Nanobody design against ribosome-binding factor A

The target was ribosome-binding factor A from Synergistales, with this sequence: MDKLRVERVNKEMMREISEFLLNNTKDPTLKKAVITEVRCTNDLSLAKVYFTSIDKSELEEIGKSLNNLAGALSGIVCRQMRLRIAPKLVFVVDDSEDRAQRIEALLNKIAQENPKDDKDDEGSHE

The starting nanobody, numbered sequentially along its chain, was: QVQLVESGGGLVQVGGSLRLSCVVSGSVSSIQLLGWYRQAPGKRREMVADIFGGDVTDYAGSVKGRFTISRDNAKKTSYLQMNNVKPEDTGVYYCRLITARYYWGQGTQVTVSS

The two are predicted to dock like this:
Amino acid sequence: MDKLRVERVNKEMMREISEFLLNNTKDPTLKKAVITEVRCTNDLSLAKVYFTSIDKSELEEIGKSLNNLAGALSGIVCRQMRLRIAPKLVFVVDDSEDRAQRIEALLNKIAQENPKDDKDDEGSHE
Amino acid sequence: QVQLVESGGGLVQVGGSLRLSCVVSGSVSSIQLLGWYRQAPGKRREMVADIFGGDVTDYAGSVKGRFTISRDNAKKTSYLQMNNVKPEDTGVYYCRLITARYYWGQGTQVTVSS
């Protein structure tokens, strides 16, 4: 699959899912979901849909509700985007803290290798 | 509190097989994803395989057909079966758990010798 085509599908799918959740759900739990990223496999058979919420305490409940709707959302997205095959959707929490922790760990590794007598960090980027 | 403990790493010859295990211990809420990442020297950490609820799996293109991820929910364990290993599979393999948070294991070394 062309990488540029998959990237366009990712962006359009993100928009379609976000608009549906904003405009077409009456479930107050789902209204709190914010879609942050979509990553399809190259054959478009599976899409990982990342989400977050201002209310971090409800992420587990939001995730359960989103995944319970995954089949219906897959059908809606497939029809709206005129895809040949409906991708399976799996909803996954987007934890910005995990990205920050990886960056912080890299910085700590550098400090540990150079406490006061300094040593080079050996190729870790996290 | 939450810990991921990998096991099964080691030295394996080209074309051989190795099975990695990752046990999740501690109190966790809902498990959304168990996965495996790897990092070769001088390279970025890359996804190898993910397993979601309902036995949905995803694989990196470089390992598809050779590696198989599975899980045992009762044991809170993820397995990575590595078959027909190649020199480029050498690296540190990390277990990853996603709940409401992301968790990483400490990593286990896999070295493929020719």
């Amino acid at each position: 699959m062309d990488k540029l085509r998959v990237e366009r599908v990712n962006k359009e799918m993100m928009r379609e899912i976000s608009e549906f959740l904003l405009n077409n759900t009456k479930d107050p739990t789902l209204k709190k979901a914010v879609i942050t990223e979509v990553r399809c496999t190259n054959d478009l058979s599976l899409a990982k849909v990342y989400f977050t919420s201002i209310d971090k305490s409800e992420l587990e409940e939001i995730g359960k509700s989103l995944n319970n709707l995954a089949g219906a959302l897959s059908g809606i997205v497939c029809r709206q985007m005129r895809l040949r095959i409906a991708p399976k959707l799996v909803f996954v929490v987007d934890d910005s803290e995990d990205r920050a922790q990886r960056i912080e760990a890299l910085l700590n590794k550098i400090a540990q290798e150079n406490p006061k007598d300094d040593k080079d960090d050996e190729g870790s980027h996290e | 509190q939450v810990q991921l403990v990998e096991s099964g790493g080691g030295l394996v010859q080209v074309g051989g097989s190795l099975r990695l295990s990752c046990v999740v211990s501690g109190s966790v809420s809902s498990i959304q994803l168990l996965g495996w990442y790897r990092q070769a020297p001088g390279k970025r950490r890359e996804m190898v395989a993910d397993i979601f609820g309902g036995d949905v799996t995803d694989y990196a293109g470089s390992v598809k057909g050779r590696f198989t991820i599975s899980r045992d929910n009762a044991k809170k364990t993820s397995y990575l079966q590595m078959n027909n290993v190649k020199p480029e599979d050498t690296g540190v393999y990390y277990c990853r758990l996603i709940t409401a948070r992301y968790y990483w294991g400490q990593g286990t070394q896999v070295t493929v010798s020719s």

All structures and binding outcomes here came from computation, and none was measured.

The first mutant changed the binder by I98T, and what followed was a predicted impairment of binding. In the binder's CDR3 loop, I98 had rested against V92, on a strand of the target. Threonine is smaller and more polar, so in this setting it may have covered the valine less well, although the mutant could not be placed reliably on the target. The starting sequence remained the working design.

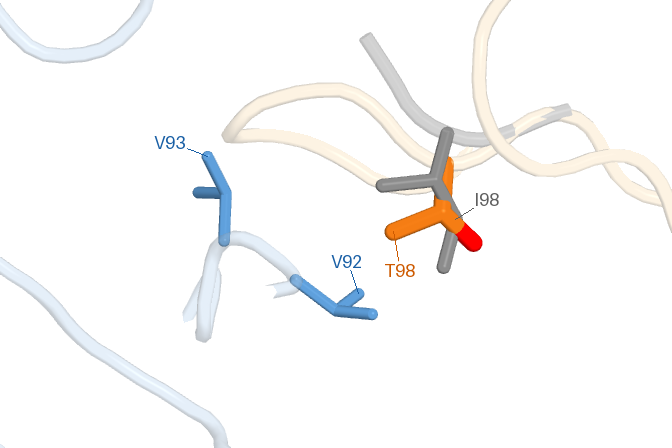
I98T near target V92 and V93, overlaid on the earlier pose, with the old side chain gray, the new one orange and target residues blue. Here and below, any dashes link polar atoms that lie close in one sampled model; the description keeps to bonds found in a majority of the models.

With Y102F present, the binder's hold was expected to loosen. Y102, also in CDR3, had hydrogen-bonded to the backbone of target V93 and leaned on target D95. Phenylalanine keeps the ring but lacks the hydroxyl, so losing that bond was a plausible cause. The mutant's position was uncertain, and the edit was dropped.

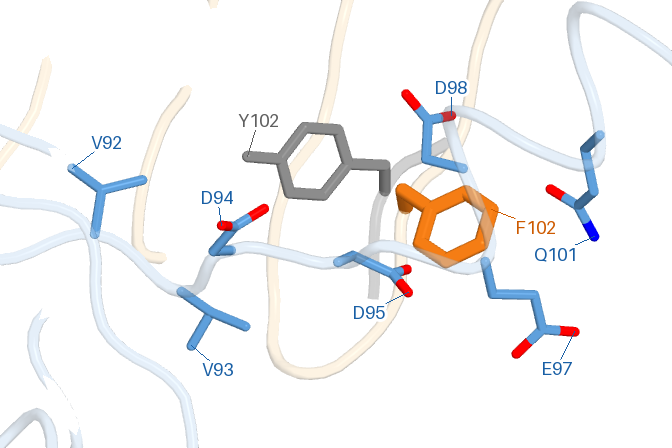
Y102F overlaid on the earlier pose, near target V93, D94 and D95.

Together, T99R and A100E decreased the predicted affinity. Both original CDR3 residues had only grazed target V93, with A100 also brushing target L59. Long, charged side chains may have been hard to accommodate beside those nonpolar groups, but no dependable pose emerged and neither edit could be blamed individually. Both were discarded.

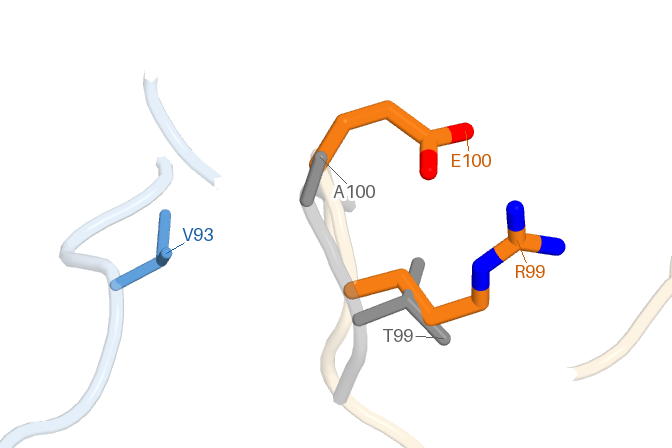
T99R and A100E overlaid on the earlier pose, beside target V93.

The next mutant carried I98L, and the computed result was weaker binding. Leucine is as large and as hydrophobic as isoleucine but branches one carbon farther from the backbone. Its placement was unresolved, yet the loss suggested that shape mattered in the space beside target V92. The working design kept I98.

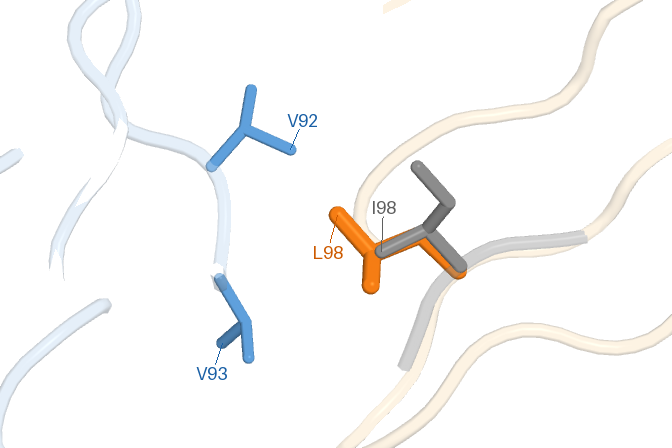
I98L overlaid on the earlier pose, with target V92 and V93.

When F52Q and I98L were both present, the modelled hold loosened. F52 in the binder's CDR2 had lain across target K48, V90 and V92, where a ring can cover two valines and the hydrocarbon stem of a lysine. Polar glutamine seemed a poor substitute. However, the pose was unreliable and I98L had already been unfavorable alone, so the cost of F52Q was unknown. Neither edit was kept.

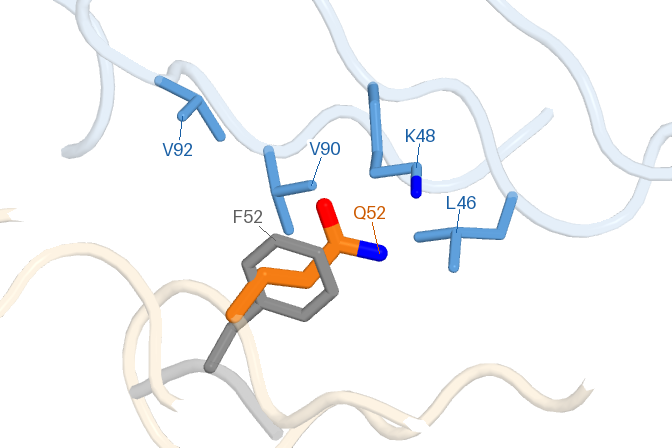
F52Q overlaid on the earlier pose, facing target L46, K48, V90 and V92.

Combining S30W with A100S increased the predicted affinity. In CDR1, S30 had touched target E60 and hydrogen-bonded to it through the binder's backbone. W30 gave up that bond but spread over E60, G63 and K64 on a target helix, and the binder shifted its position. Glycine has no side chain, so G63 plausibly left room for a broad ring to lie against the helix. S100 made only glancing contact with target L59, E60 and V93. Tryptophan looked the likelier contributor, but the edits were not separated, and both entered the working design.

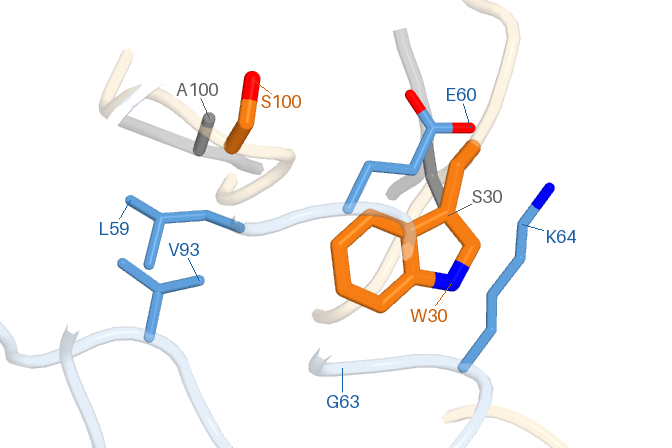
S30W and A100S with target L59, E60, G63, K64 and V93.

The binder was then changed by F52Y, and a large predicted impairment followed. F52 in the working design had contacted target K48 and V90, whereas the tyrosine mutant had no trustworthy pose. Tyrosine adds only a hydroxyl, which can be costly if it is crowded or buried without a hydrogen-bond partner. That was a possible explanation here, and F52 stayed.

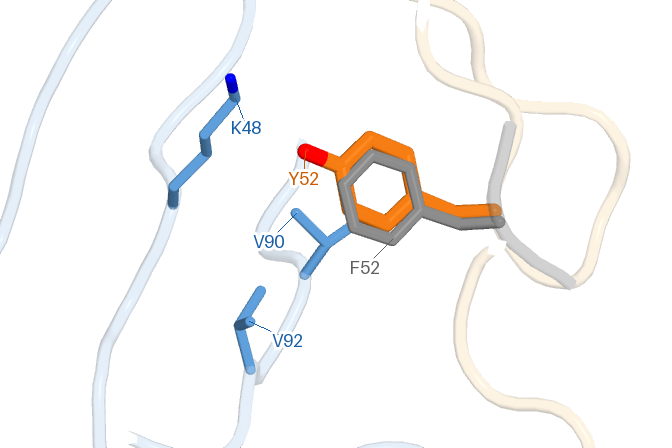
F52Y beside target K48, V90 and V92.

With Y102G in place, the binder's hold was predicted to loosen sharply. The tyrosine had been resting against target V93 and D95, where a strand runs into a loop. Glycine removes the whole side chain and makes the backbone more flexible, either of which could have hurt. The mutant's placement remained doubtful, and Y102 was retained.

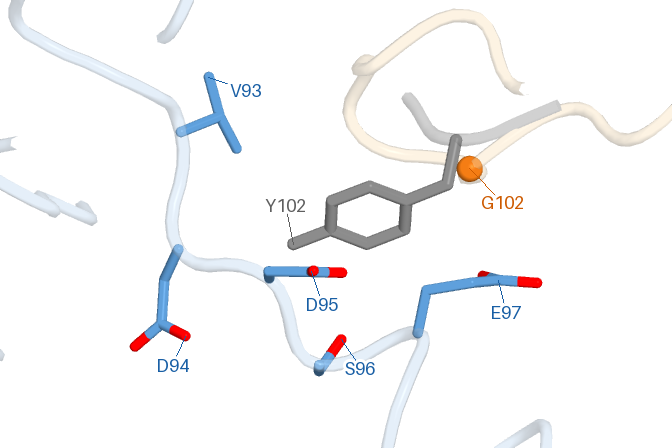
Y102G overlaid on the earlier pose, near target V93, D94 and D95.

Within the binder's CDR2, V56I increased the computed affinity. V56 had touched target L46 and K88, and I56 kept both while also reaching target V90. Isoleucine preserves valine's branching near the backbone and adds one carbon, which probably filled this largely nonpolar patch more completely. The edit joined W30 and S100 in the working design.

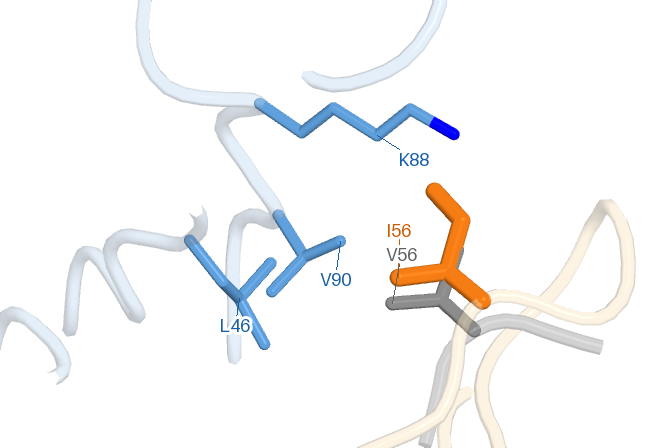
V56I with target L46, K88 and V90.

Another mutant paired F52Y with Y102R, and predicted binding was severely impaired. The edits replaced the phenylalanine covering target K48, V90 and V92 and the tyrosine bonded to the target V93 backbone. Arginine could in principle pair with nearby target D95, but there was no credible pose to show it. Since F52Y had been damaging alone, little could be learned about arginine. Both edits were set aside.

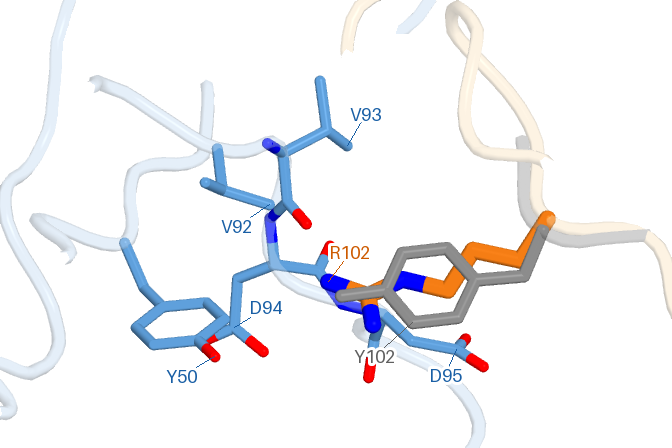
Y102R overlaid on the earlier pose, near target Y50, V93 and D95.

When F52Y was tried alone in the design now carrying I56, the expected hold again became much looser. This time the complex could be interpreted, and Y52 touched the same target residues as F52 had: K48, V90 and V92. The contacts therefore did not explain the loss. A poorly accommodated hydroxyl remained a reasonable inference, and the working design was unchanged.

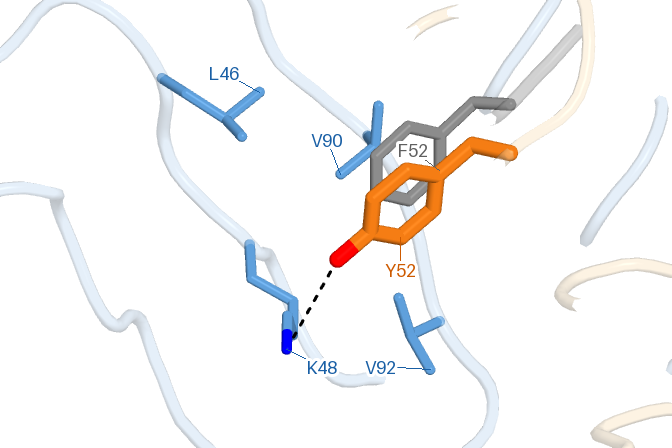
F52Y against target L46, K48, V90 and V92.

Making F52Y and I98T together greatly decreased the predicted affinity. Both original residues had contacted target V92, so the mutant put a hydroxyl into two of that valine's nonpolar neighbors. No convincing binding arrangement was found, and F52Y alone could have accounted for a loss of this size. The pair was not adopted.

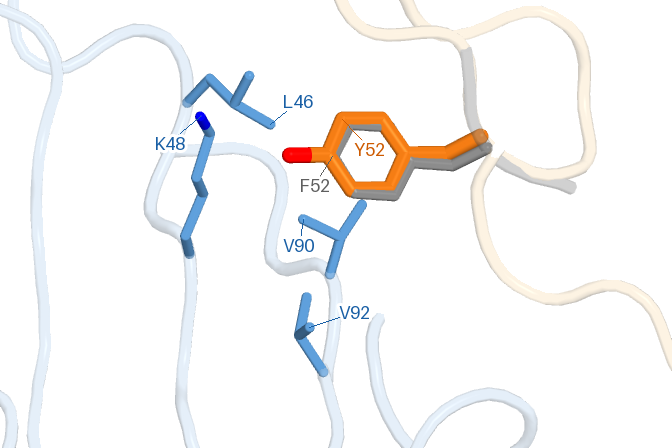
F52Y shown with target L46, K48, V90 and V92.

The binder was next altered by L33G and F52Y, which brought a steep fall in computed binding. L33 in CDR1 had made no consistent contact with the target, while F52 had covered target K48, V90 and V92. The mutant's pose was unsettled. Removing the leucine side chain evidently did not rescue tyrosine, and its own effect remained hidden. Neither edit went forward.

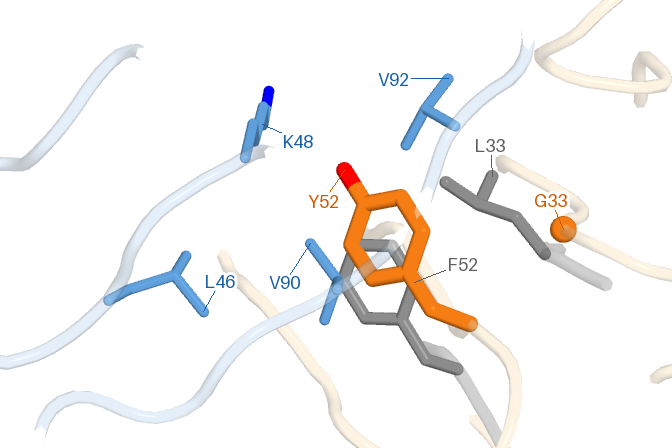
F52Y and L33G near target L46, K48, V90 and V92.

Once S100R was present, the modelled hold weakened greatly. S100 had just skimmed target L59 and V93. Arginine instead hydrogen-bonded to the backbone of target S57, and binder Q32 gained contact with target V93. These apparent gains did not explain the result. As with the earlier glutamate, a long, charged side chain may have been awkward at this position, so serine stayed.

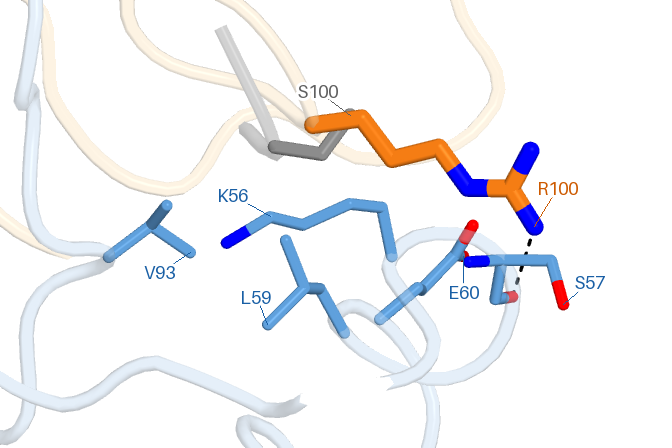
S100R with target S57, L59, E60 and V93.

The combination of L33G and I98T greatly increased the predicted affinity. G33, like the leucine before it, had no lasting target contact, and T98 only brushed target V92, which isoleucine had contacted more fully. Elsewhere, the backbone of binder Y102 gained a hydrogen bond to target D95, while binder D58 lost its packing against target K48 but kept their salt bridge.

These small differences did not readily explain so large a gain. Perhaps the two smaller residues let the binder's loops settle more closely against the target. I98T had been unfavorable alone in the starting sequence and L33G was never tried alone, so the credit belonged to the pair in this background. Both entered the working design.

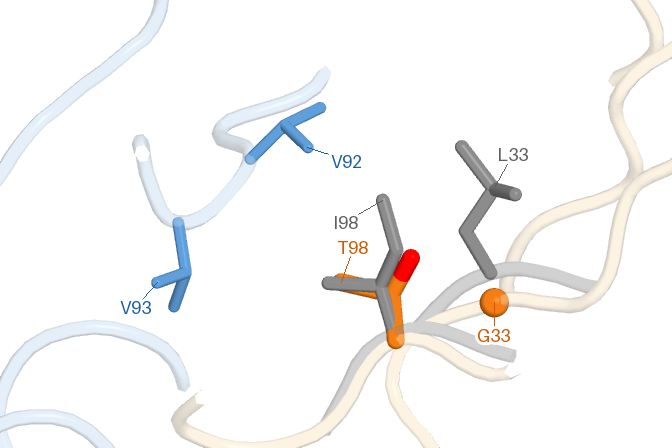
L33G and I98T with target V92 and V93.

A further mutant introduced I56T and Y102V, and a major predicted impairment followed, along with a shift in pose. T56 kept the contacts with target L46, K88 and V90 and added a hydrogen bond to K88. V102 still touched target D95, but lost both of tyrosine's hydrogen bonds and its contact with target V93. The new bond probably could not make up for those losses or for a more polar residue at 56, though the edits' shares were unknown. Both were rejected.

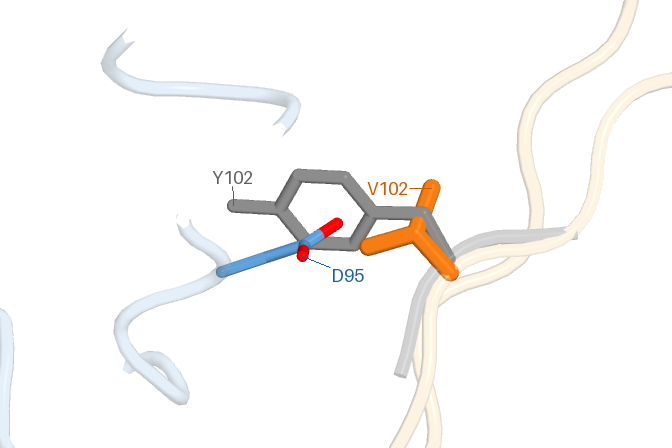
Y102V beside target D95, with the old binder overlaid on the new pose.

With D58L and Y102R present, the binder's hold was expected to loosen considerably. In CDR2, L58 still touched target L46 but could not reproduce aspartate's salt bridge to target K48. R102 kept the hydrogen bond to the target V93 backbone and formed salt bridges with target D95 and D98, but lost the packing against V93 and the backbone bond to D95. The pose moved, and binder R96 also paired with target D98. Exposed salt bridges often add little because water competes for the charges, which may be why these failed to offset the losses. Neither edit was isolated, and neither was kept.

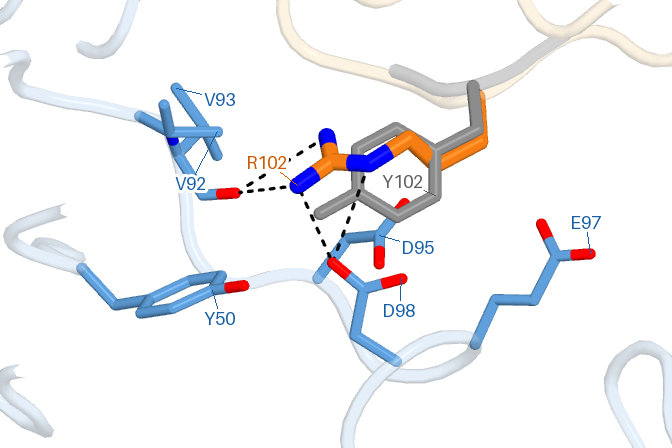
Y102R near target V93, D95 and D98, with the old binder overlaid on the new pose.

The best design overall carried S30W, L33G, V56I, I98T and A100S. It was predicted to bind far better than the starting nanobody, with a confidently modelled interface. Its sequence was: QVQLVESGGGLVQVGGSLRLSCVVSGSVSWIQGLGWYRQAPGKRREMVADIFGGDITDYAGSVKGRFTISRDNAKKTSYLQMNNVKPEDTGVYYCRLTTSRYYWGQGTQVTVSS

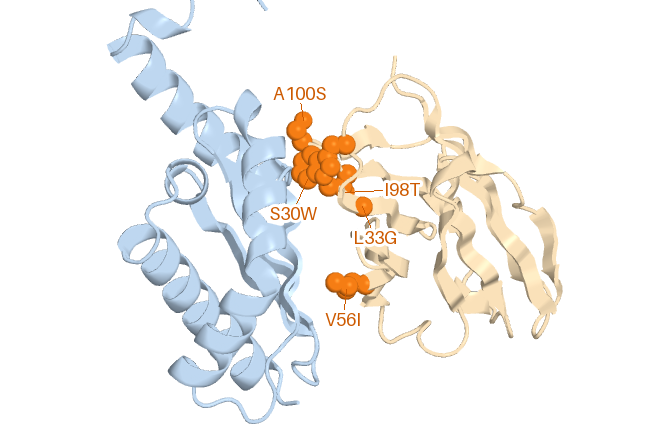
The whole final complex, with the target pale blue, the binder pale orange and side chains that differ from the start as orange spheres.

For this target, the predictions favored nonpolar cover over the strand residues L46, V90 and V92, with polar partners nearby. Binder F52 and the branched, hydrophobic I56 supplied the cover, while the acidic binder residues D50 and D58 paired with target K48. Binder Y102 offered a ring and hydrogen bonds at target V93 and D95, and binder Q32 bonded to the backbone of target F91 and V93. On the helix, the favored design laid the large ring of W30 over target E60, G63 and K64, with binder S29 bonding to E60 and a small S100 beside target L59. Small residues at binder positions 33 and 98 were favored as a pair.

The predictions argued against tyrosine at binder position 52, long charged residues at 100, and replacing Y102. They also discouraged changing I98 on its own in the starting sequence, and trading established contacts for extra hydrogen bonds or salt bridges.